# Shaping a minibinder for a hemerythrin-like protein

The target is a hemerythrin-like domain-containing protein from Betaproteobacteria.

Target sequence: MFSTAASLPGFDSPIELLLACHDKVRHFAGLCSRLEQHAARHGADEEARAAAASVLRYFQLAAPLHHADEEEDLFPALRELDDAGLSASIDELDAEHEYLGELWCCVHPWLEAMSSGTSDPAPPELEAFSTLYPEHALREEREVYPAAVRLPHDRLAGIGQRMAQRRGARQGP

Starting binder sequence: QSSRRRSPEERQDYAEFEALLAEAQRILSSSGRPTRKQRRQLAYLRDDMYILASIASPEDREEFREALERLQ

Predicted starting complex, target first:
């Protein structure tokens, strides 16, 4: 029996993956705020170092994949619907990814220091980072994701396959 | 080179992967067809497992990816 290279199934429900990623965004953005409060009282103790490491892992590794899912696959597909209001929302949210990245560049060194045992003062950008990221996710959920029901079934399946491929799964049919 | 000992971080990540895998398997075995809430939870778990694979040693990465391939 021949076994062609087994392809991992794509994500069966691309929108459910995106929503799961948003659950993580809200969790880790909230953890940043709690970490600041914790470290103000306790310094970079074991709990603070572990929290900082988990936030770093998420925003350095997982969040860029999530943005790529949107920027490279979902947003282009939705722009093909030629809906001017939807495209305007997508343009604003796409641009907001860059701003969130700029905020991350300011927040990231504070987390690196914390994970290594140094409790520096939090950067002034932390408040904006931890509040705007969840708001950004909510806008996508309200203004953009509902339009995915308008995409052809094969288009969504292809998006799910590329999401899996982006994470290192094999490409499937 | 022969088998290498895992660093403390690698052991923690391996244990985390095993816990995520066990939870995903529990969900898949609990019914024939997952609900929407279960599908979102499965997506959450698979995403975390892929992330752990991406930072793993080459040996653990292959093991993690094979386990993800067997997960239905």

Every structure and binding effect described here is computed, not measured.

## 1. Tyr44Glu + Ile51Glu

In the starting binder, our first baseline, Tyr44 lies against target Ala20, Asp23 and Lys24, while Ile51 meets target Arg57, Leu61 and Ala62. What happens when both become glutamate?

The modelled interaction gets much weaker, with no reliable placement of the binder. Added negative charge beside binder Asp47 and Asp48 may be responsible, but the two substitutions cannot be judged separately.

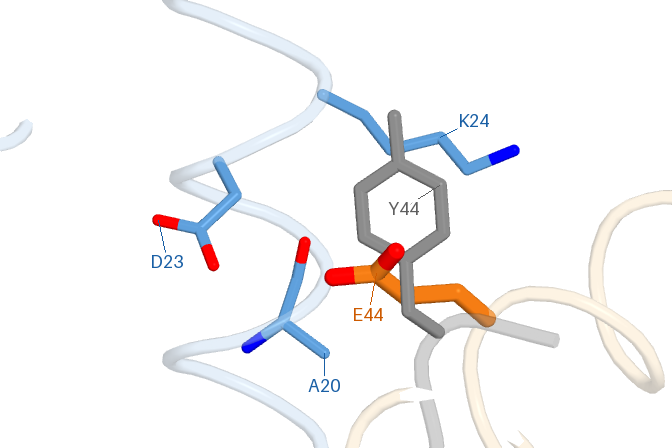
Tyr44Glu, with the old side chain gray, the new one orange, and target Ala20, Asp23 and Lys24 blue. Dashes in these pictures mark polar contacts in a single prediction; the text follows the consensus of the predictions, so the two can differ.

## 2. Ile51Glu + Arg65Asp

Binder Ile51 rests on the patch around target Leu61, and binder Arg65 grazes target Gly168. How do acids fare at these positions?

This mutant is predicted to bind far more weakly, and its position on the target is uncertain. Crowding of negative charges on this baseline is again a possible cause.

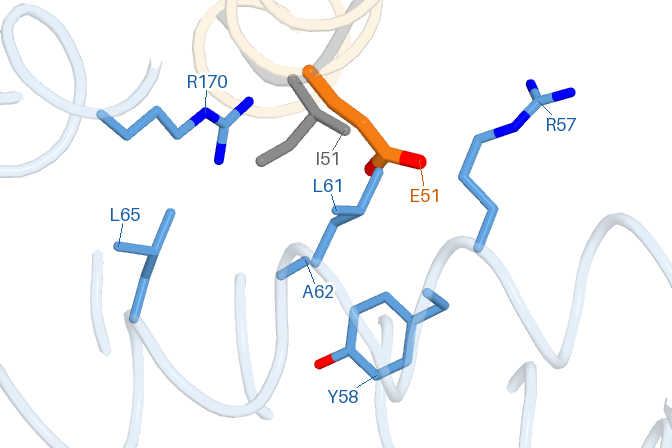
Ile51Glu near target Arg57, Tyr58, Leu61 and Ala62.

## 3. Glu16Gln + Arg39Asn

Binder Glu16 forms a salt bridge with target Arg57, and binder Arg39 brushes target Ser13. What do neutral amides do here?

They weaken the modelled interaction greatly, leaving no dependable complex. Glutamine cannot keep the salt bridge, which may matter, though shortening residue 39 could contribute too.

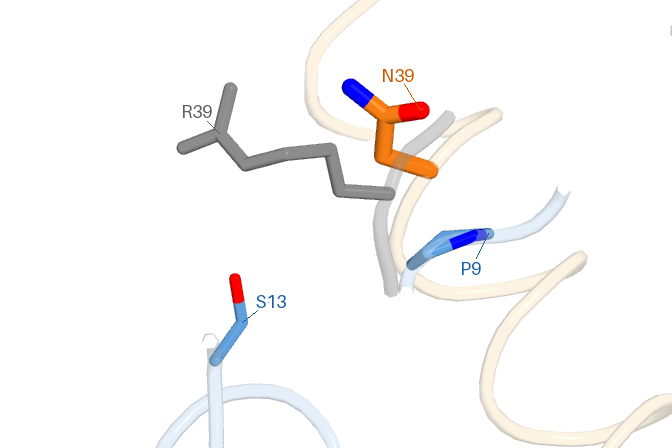
Arg39Asn beside target Pro9 and Ser13.

## 4. Arg36Glu + Ala43Leu

Binder Arg36 pairs with target Glu16, and binder Ala43 touches target Leu17. What follows from reversing the charge and enlarging the alanine?

Predicted binding is about the same, so the baseline stays. Glu36 makes no lasting contact, while Leu43 reaches target Pro9, Glu16 and Leu17. Binder Arg39 takes over from Arg36 and Arg40 in bridging to target Glu16, so gains and losses may cancel.

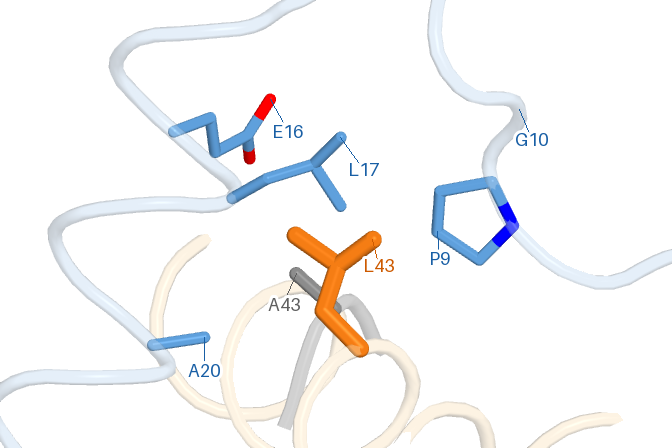
Ala43Leu among target Pro9, Glu16 and Leu17.

## 5. Arg40Tyr + Arg46Leu

Binder Arg40 bridges to target Glu16 and covers target Leu19 and Ala20, while binder Arg46 leans on target Phe11. How do uncharged replacements compare?

The modelled interaction gets weaker. Tyr40 hydrogen-bonds to target Asp23 and the backbone of target Leu19, but Leu46 only skims target Pro9 and Gly10, and binder Ile51 loses target Leu61. The new bonds apparently fail to repay the lost charge and packing.

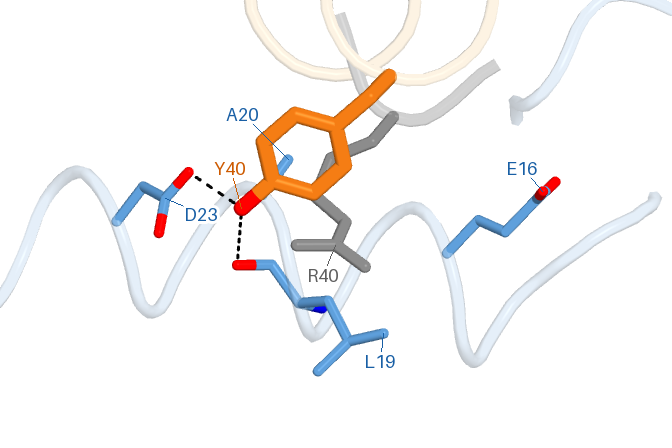
Arg40Tyr with target Glu16, Leu19, Ala20 and Asp23.

## 6. Asp13Leu + Asp47Leu

Binder Asp13 pairs with target Arg57. Binder Asp47 touches target Leu17 and forms salt bridges with target Lys24 and Arg167. What if both become leucine?

The mutant is predicted to bind more tightly and becomes the baseline. Leu13 hardly reaches target Arg57, but Leu47 nestles among target Leu17, Ala20, Cys21, Lys24 and Arg167. This site probably suits a nonpolar group, since lysine and arginine offer hydrocarbon stems as well as charges. Either substitution could still account for the gain.

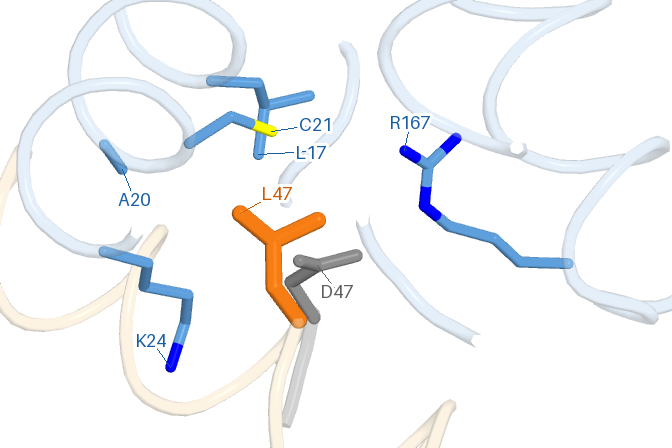
Asp47Leu among target Leu17, Ala20, Cys21, Lys24 and Arg167.

## 7. Arg40Lys + Ala43Gly

Binder Arg40 now bridges to target Glu16 and Asp23, and binder Ala43 still meets target Leu17. How do two modest trims affect the complex?

Predicted binding weakens. Lys40 keeps only the bridge to target Asp23, Gly43 makes little contact, and binder Leu47 loses target Ala20 and Cys21. Lysine's narrower tip and glycine's tendency to loosen helices are both plausible causes.

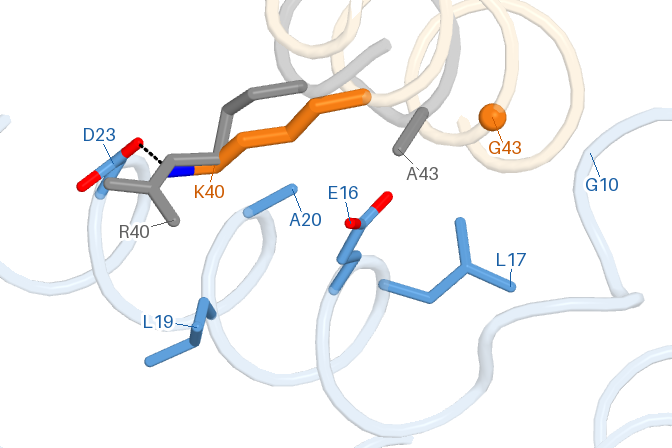
Arg40Lys + Ala43Gly facing target Glu16, Leu17, Ala20 and Asp23.

## 8. Arg5Asn + Asp48Thr

Binder Arg5 sits in a loop with no lasting target contact, whereas binder Asp48 pairs with target Lys24. What does removing both charges do?

The modelled interaction gets much weaker. The binder shifts, neither new residue holds on to the target, and Leu47 leaves target Ala20 and Cys21. The lost salt bridge is the likelier cause, as it may help position the binder's second helix.

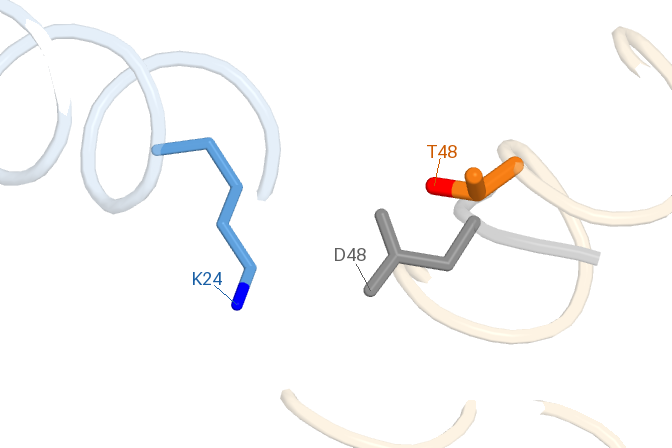
Asp48Thr beside target Lys24.

## 9. Leu47Ile + Ile51Arg

Binder Leu47 occupies the site around target Ala20 and Cys21, and binder Ile51 contacts target Arg57, Leu61 and Ala62. How do a change of branching and a new positive charge fare?

Expected binding falls sharply, and no trustworthy arrangement emerges. Arg51 may be repelled by target Lys24 and Arg57, and isoleucine's branch near the backbone may fit poorly at 47.

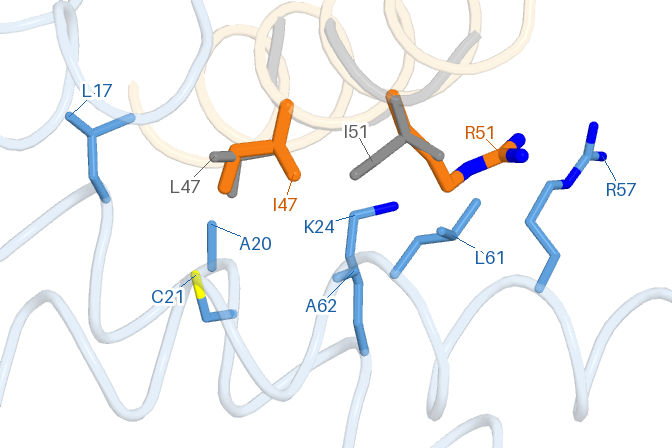
Leu47Ile + Ile51Arg overlaid on the baseline's pose, with target Cys21, Lys24, Arg57 and Leu61.

## 10. Glu16Asp + Arg46Tyr

Binder Glu16 pairs with target Arg57, and binder Arg46 now rests on target Gly10. What comes of a shorter acid and an aromatic ring?

This mutant is predicted to bind more weakly. Asp16 keeps the salt bridge and Tyr46 meets target Pro9 and Phe11, but binder Leu47 trades target Ala20 and Cys21 for Phe11. That altered central packing may outweigh the ring's new contacts.

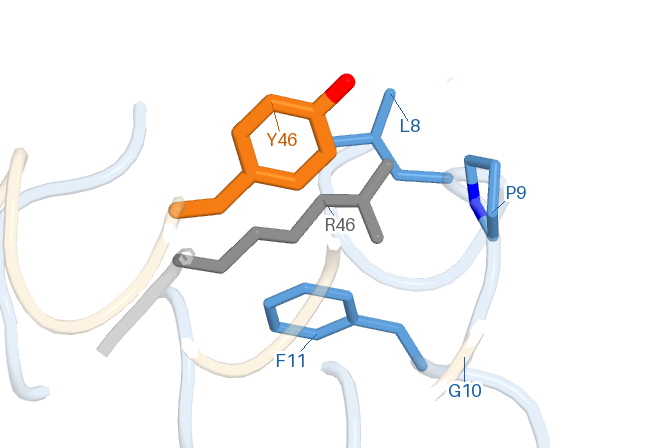
Arg46Tyr along target Leu8, Pro9, Gly10 and Phe11.

## 11. Arg46Leu + Ile51Trp

Binder Arg46 touches the target's loop at Gly10, and binder Ile51 its helix at Arg57, Leu61 and Ala62. What happens with leucine and tryptophan instead?

The modelled interaction gets far weaker. Trp51 adds target Tyr58 to those contacts, but the binder moves, Leu46 makes only glancing contact, and Leu47 loses target Arg167. The large ring may push the helix out of position.

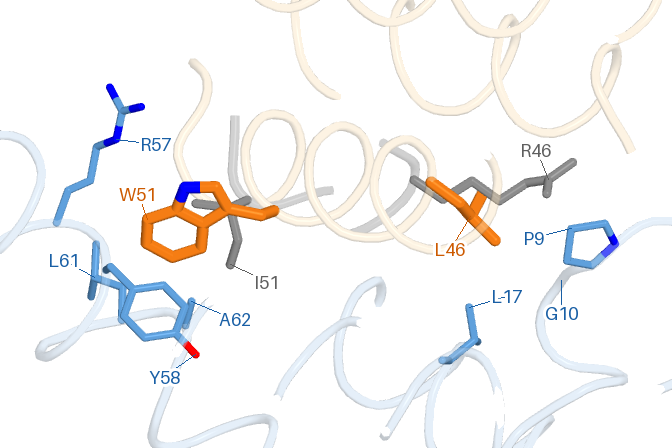
Arg46Leu + Ile51Trp with target Pro9, Gly10, Arg57, Tyr58 and Leu61.

## 12. Arg40Met + Leu71Ile

Binder Arg40 bridges to target Glu16 and Asp23, while binder Leu71 just reaches target Pro9. How do methionine and isoleucine serve?

Predicted binding is much weaker, and the binder sits differently. Met40 lies against target Glu16 and Ala20 but cannot form salt bridges, and Ile71 has no consistent contact. Position 40 probably benefits from charge as well as length.

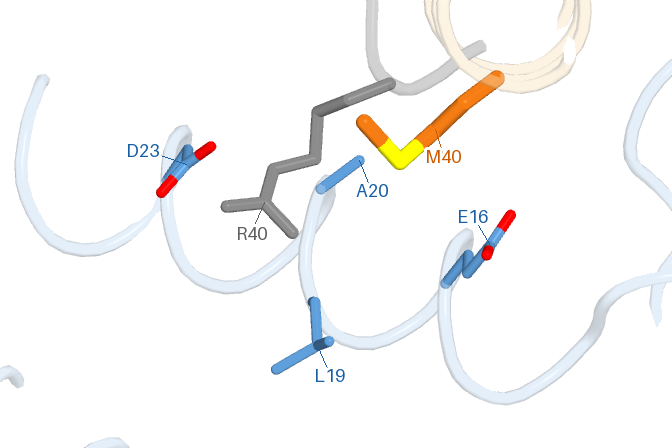
Arg40Met near target Glu16, Leu19, Ala20 and Asp23.

## 13. Leu47Arg + Ile55Leu

Binder Leu47 counts target Lys24 and Arg167 among its neighbours, and binder Ile55 lightly touches target Arg57 and Leu61. What do arginine and leucine bring?

The modelled interaction weakens drastically, with no convincing docked structure. Placing a positive charge in a partly nonpolar site beside basic residues is the likely problem.

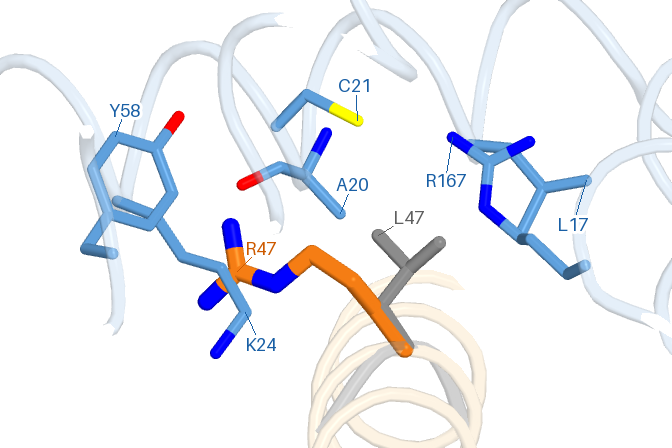
Leu47Arg overlaid on the baseline's pose, with target Leu17, Cys21, Lys24 and Arg167.

## 14. Ile51Glu + Arg65Leu

Binder Ile51 still meets target Arg57, Leu61 and Ala62, and binder Arg65 skims target Arg167 and Gly168. How does glutamate fare on this baseline, paired with leucine?

The modelled interaction gets stronger, and both substitutions join the baseline. Glu51 forms a salt bridge with target Lys24 and still touches target Ala62, while Leu65 only grazes target Gly168.

Mutants 1 and 2 also carried Ile51Glu, but there binder Asp47 was present alongside Asp48. Its removal may have made room for another acid near target Lys24. Losing Arg65 may also ease repulsion from target Arg167, so the credit cannot be assigned.

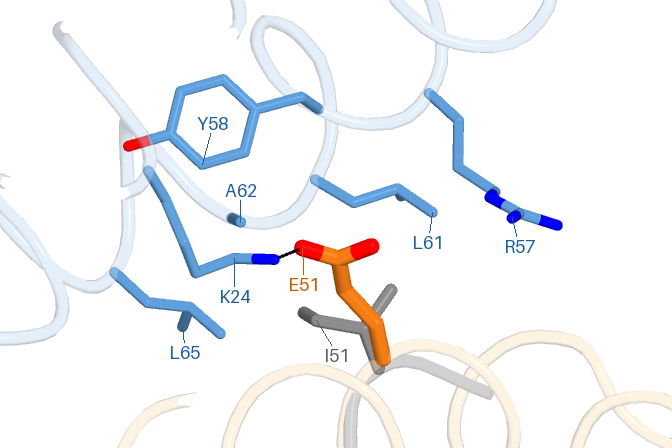
Ile51Glu with target Lys24, Arg57, Leu61 and Ala62.

## 15. Leu42Phe + Tyr50Phe

Binder Leu42 has no regular partner on the target, while binder Tyr50 lies against target Phe11, Arg167 and Ala169. What if both become phenylalanine?

The mutant is predicted to bind more tightly and is the new baseline. Phe50 keeps the same neighbours, and binder Phe42 and Ile27 gain target Leu8. Binder Arg39 hydrogen-bonds to the backbone of target Ser7 and replaces Arg40 in bridging to target Glu16. Although binder Ala43 and Leu47 lose target Leu17, a closer hold on the target's loop probably more than compensates.

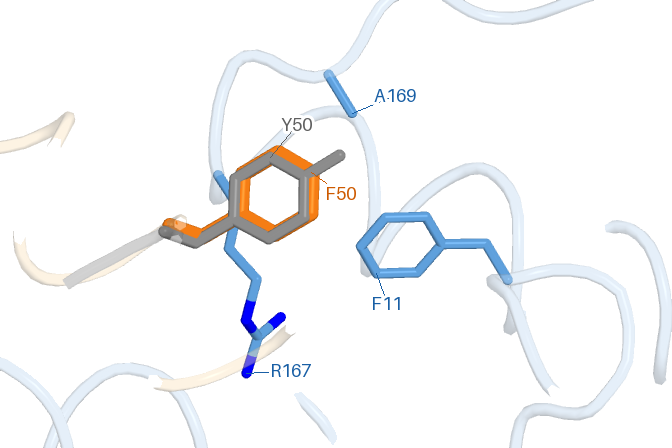
Tyr50Phe against target Phe11, Arg167 and Ala169.

## 16. Pro34Leu + Phe50Tyr

Pro34, in a binder loop, touches target Leu8, and binder Phe50 meets target Phe11, Arg167 and Ala169. What follows from replacing the proline and restoring the hydroxyl?

The modelled interaction gets weaker. Tyr50 has the same contacts, but Leu34 only brushes target Leu8 and Pro9, and binder Ile27 loses target Leu8. This suggests that proline helps organise the cluster, though a cost from the hydroxyl remains possible.

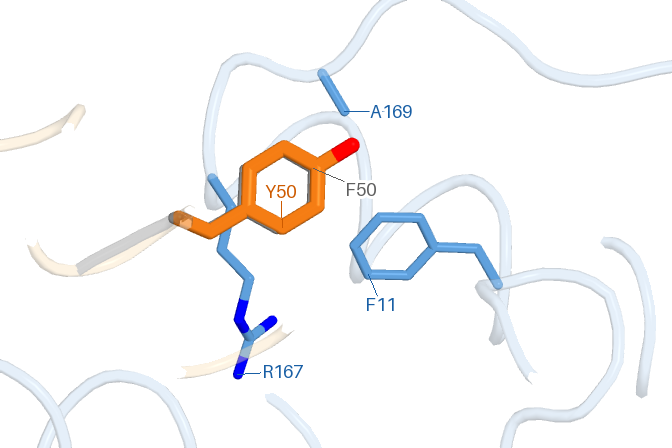
Phe50Tyr beside target Phe11, Arg167 and Ala169.

## 17. Ala43Phe + Asp48Thr

Binder Ala43 now touches target Pro9, and binder Asp48 pairs with target Lys24. How do a larger side chain and a neutral one compare?

Predicted binding is far weaker. Phe43 reaches target Glu16 and Leu17, and Thr48 hydrogen-bonds to target Lys24, but the binder shifts and its Ile27, Leu28 and Pro34 all lose target Leu8. Both the added bulk and the missing salt bridge may contribute.

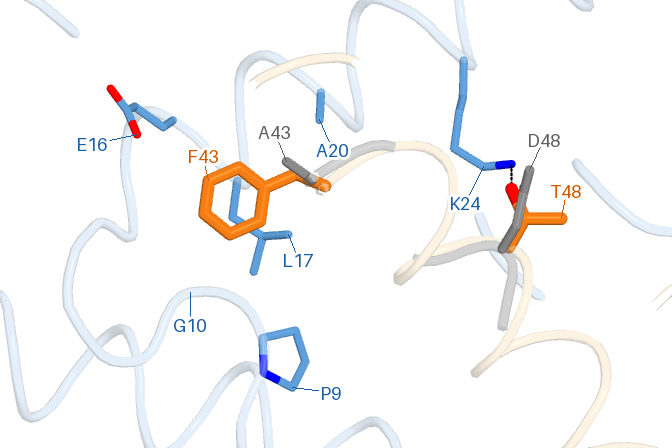
Ala43Phe + Asp48Thr with target Pro9, Glu16, Leu17 and Lys24.

## 18. Ala43Phe + Ser54Met

Binder Ala43 sits against target Pro9, while binder Ser54 makes no persistent contact. What happens when both grow and Asp48 stays?

The mutant is predicted to bind much more weakly and cannot be placed reliably. With mutant 17, this suggests that phenylalanine is too large at 43, although it is never tested alone.

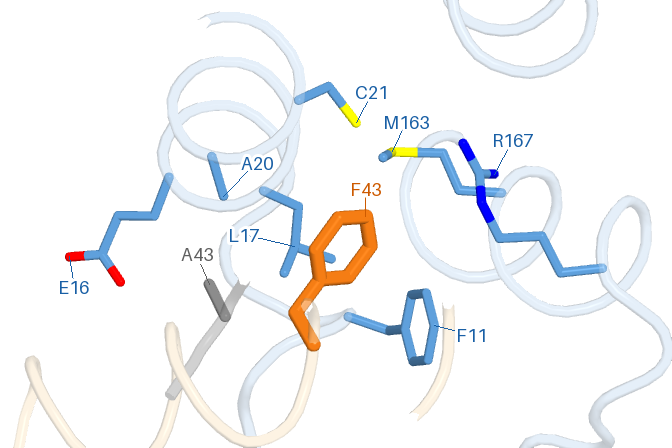
Ala43Phe near target Phe11, Glu16, Leu17 and Ala20.

## The resulting design

The best design is mutant 15, carrying Asp13Leu + Leu42Phe + Asp47Leu + Tyr50Phe + Ile51Glu + Arg65Leu. It is predicted to bind far more tightly than the starting binder, and its interface is modelled with confidence.

Final binder sequence: QSSRRRSPEERQLYAEFEALLAEAQRILSSSGRPTRKQRRQFAYLRLDMFELASIASPEDREEFLEALERLQ

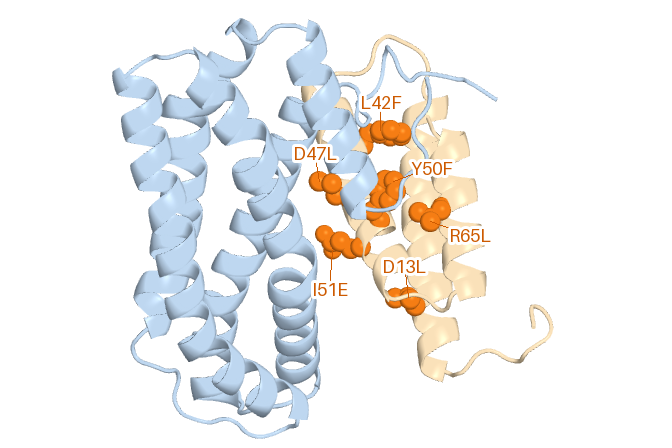
The final complex, with the target pale blue, the binder pale orange and the substituted side chains as orange spheres.

## What this target wants

Because substitutions come in pairs, preferences at single positions are inferences. The predictions favor an interface carried by the binder's second helix, with leucine at 47 against target Ala20 and Cys21, tyrosine at 44 over target Asp23 and Lys24, and an aromatic ring at 50 by target Phe11. They also favor a nonpolar cluster of binder Ile27, Leu28, Pro34 and Phe42 around target Leu8.

Matched charges surround this packing. Binder Arg39 and Arg40 face target Glu16 and Asp23, binder Glu16 faces target Arg57, and binder Asp48 and Glu51 share target Lys24. Glu51 appears in a predicted gain only alongside leucines at 13, 47 and 65.

The predictions disfavor mutants that replace binder Arg40, Arg46 or Asp48, put arginine at 47 or 51 or tryptophan at 51, or crowd acids at 47, 48 and 51 together. At 43, they favor alanine over glycine or phenylalanine, with leucine apparently tolerated on the starting binder.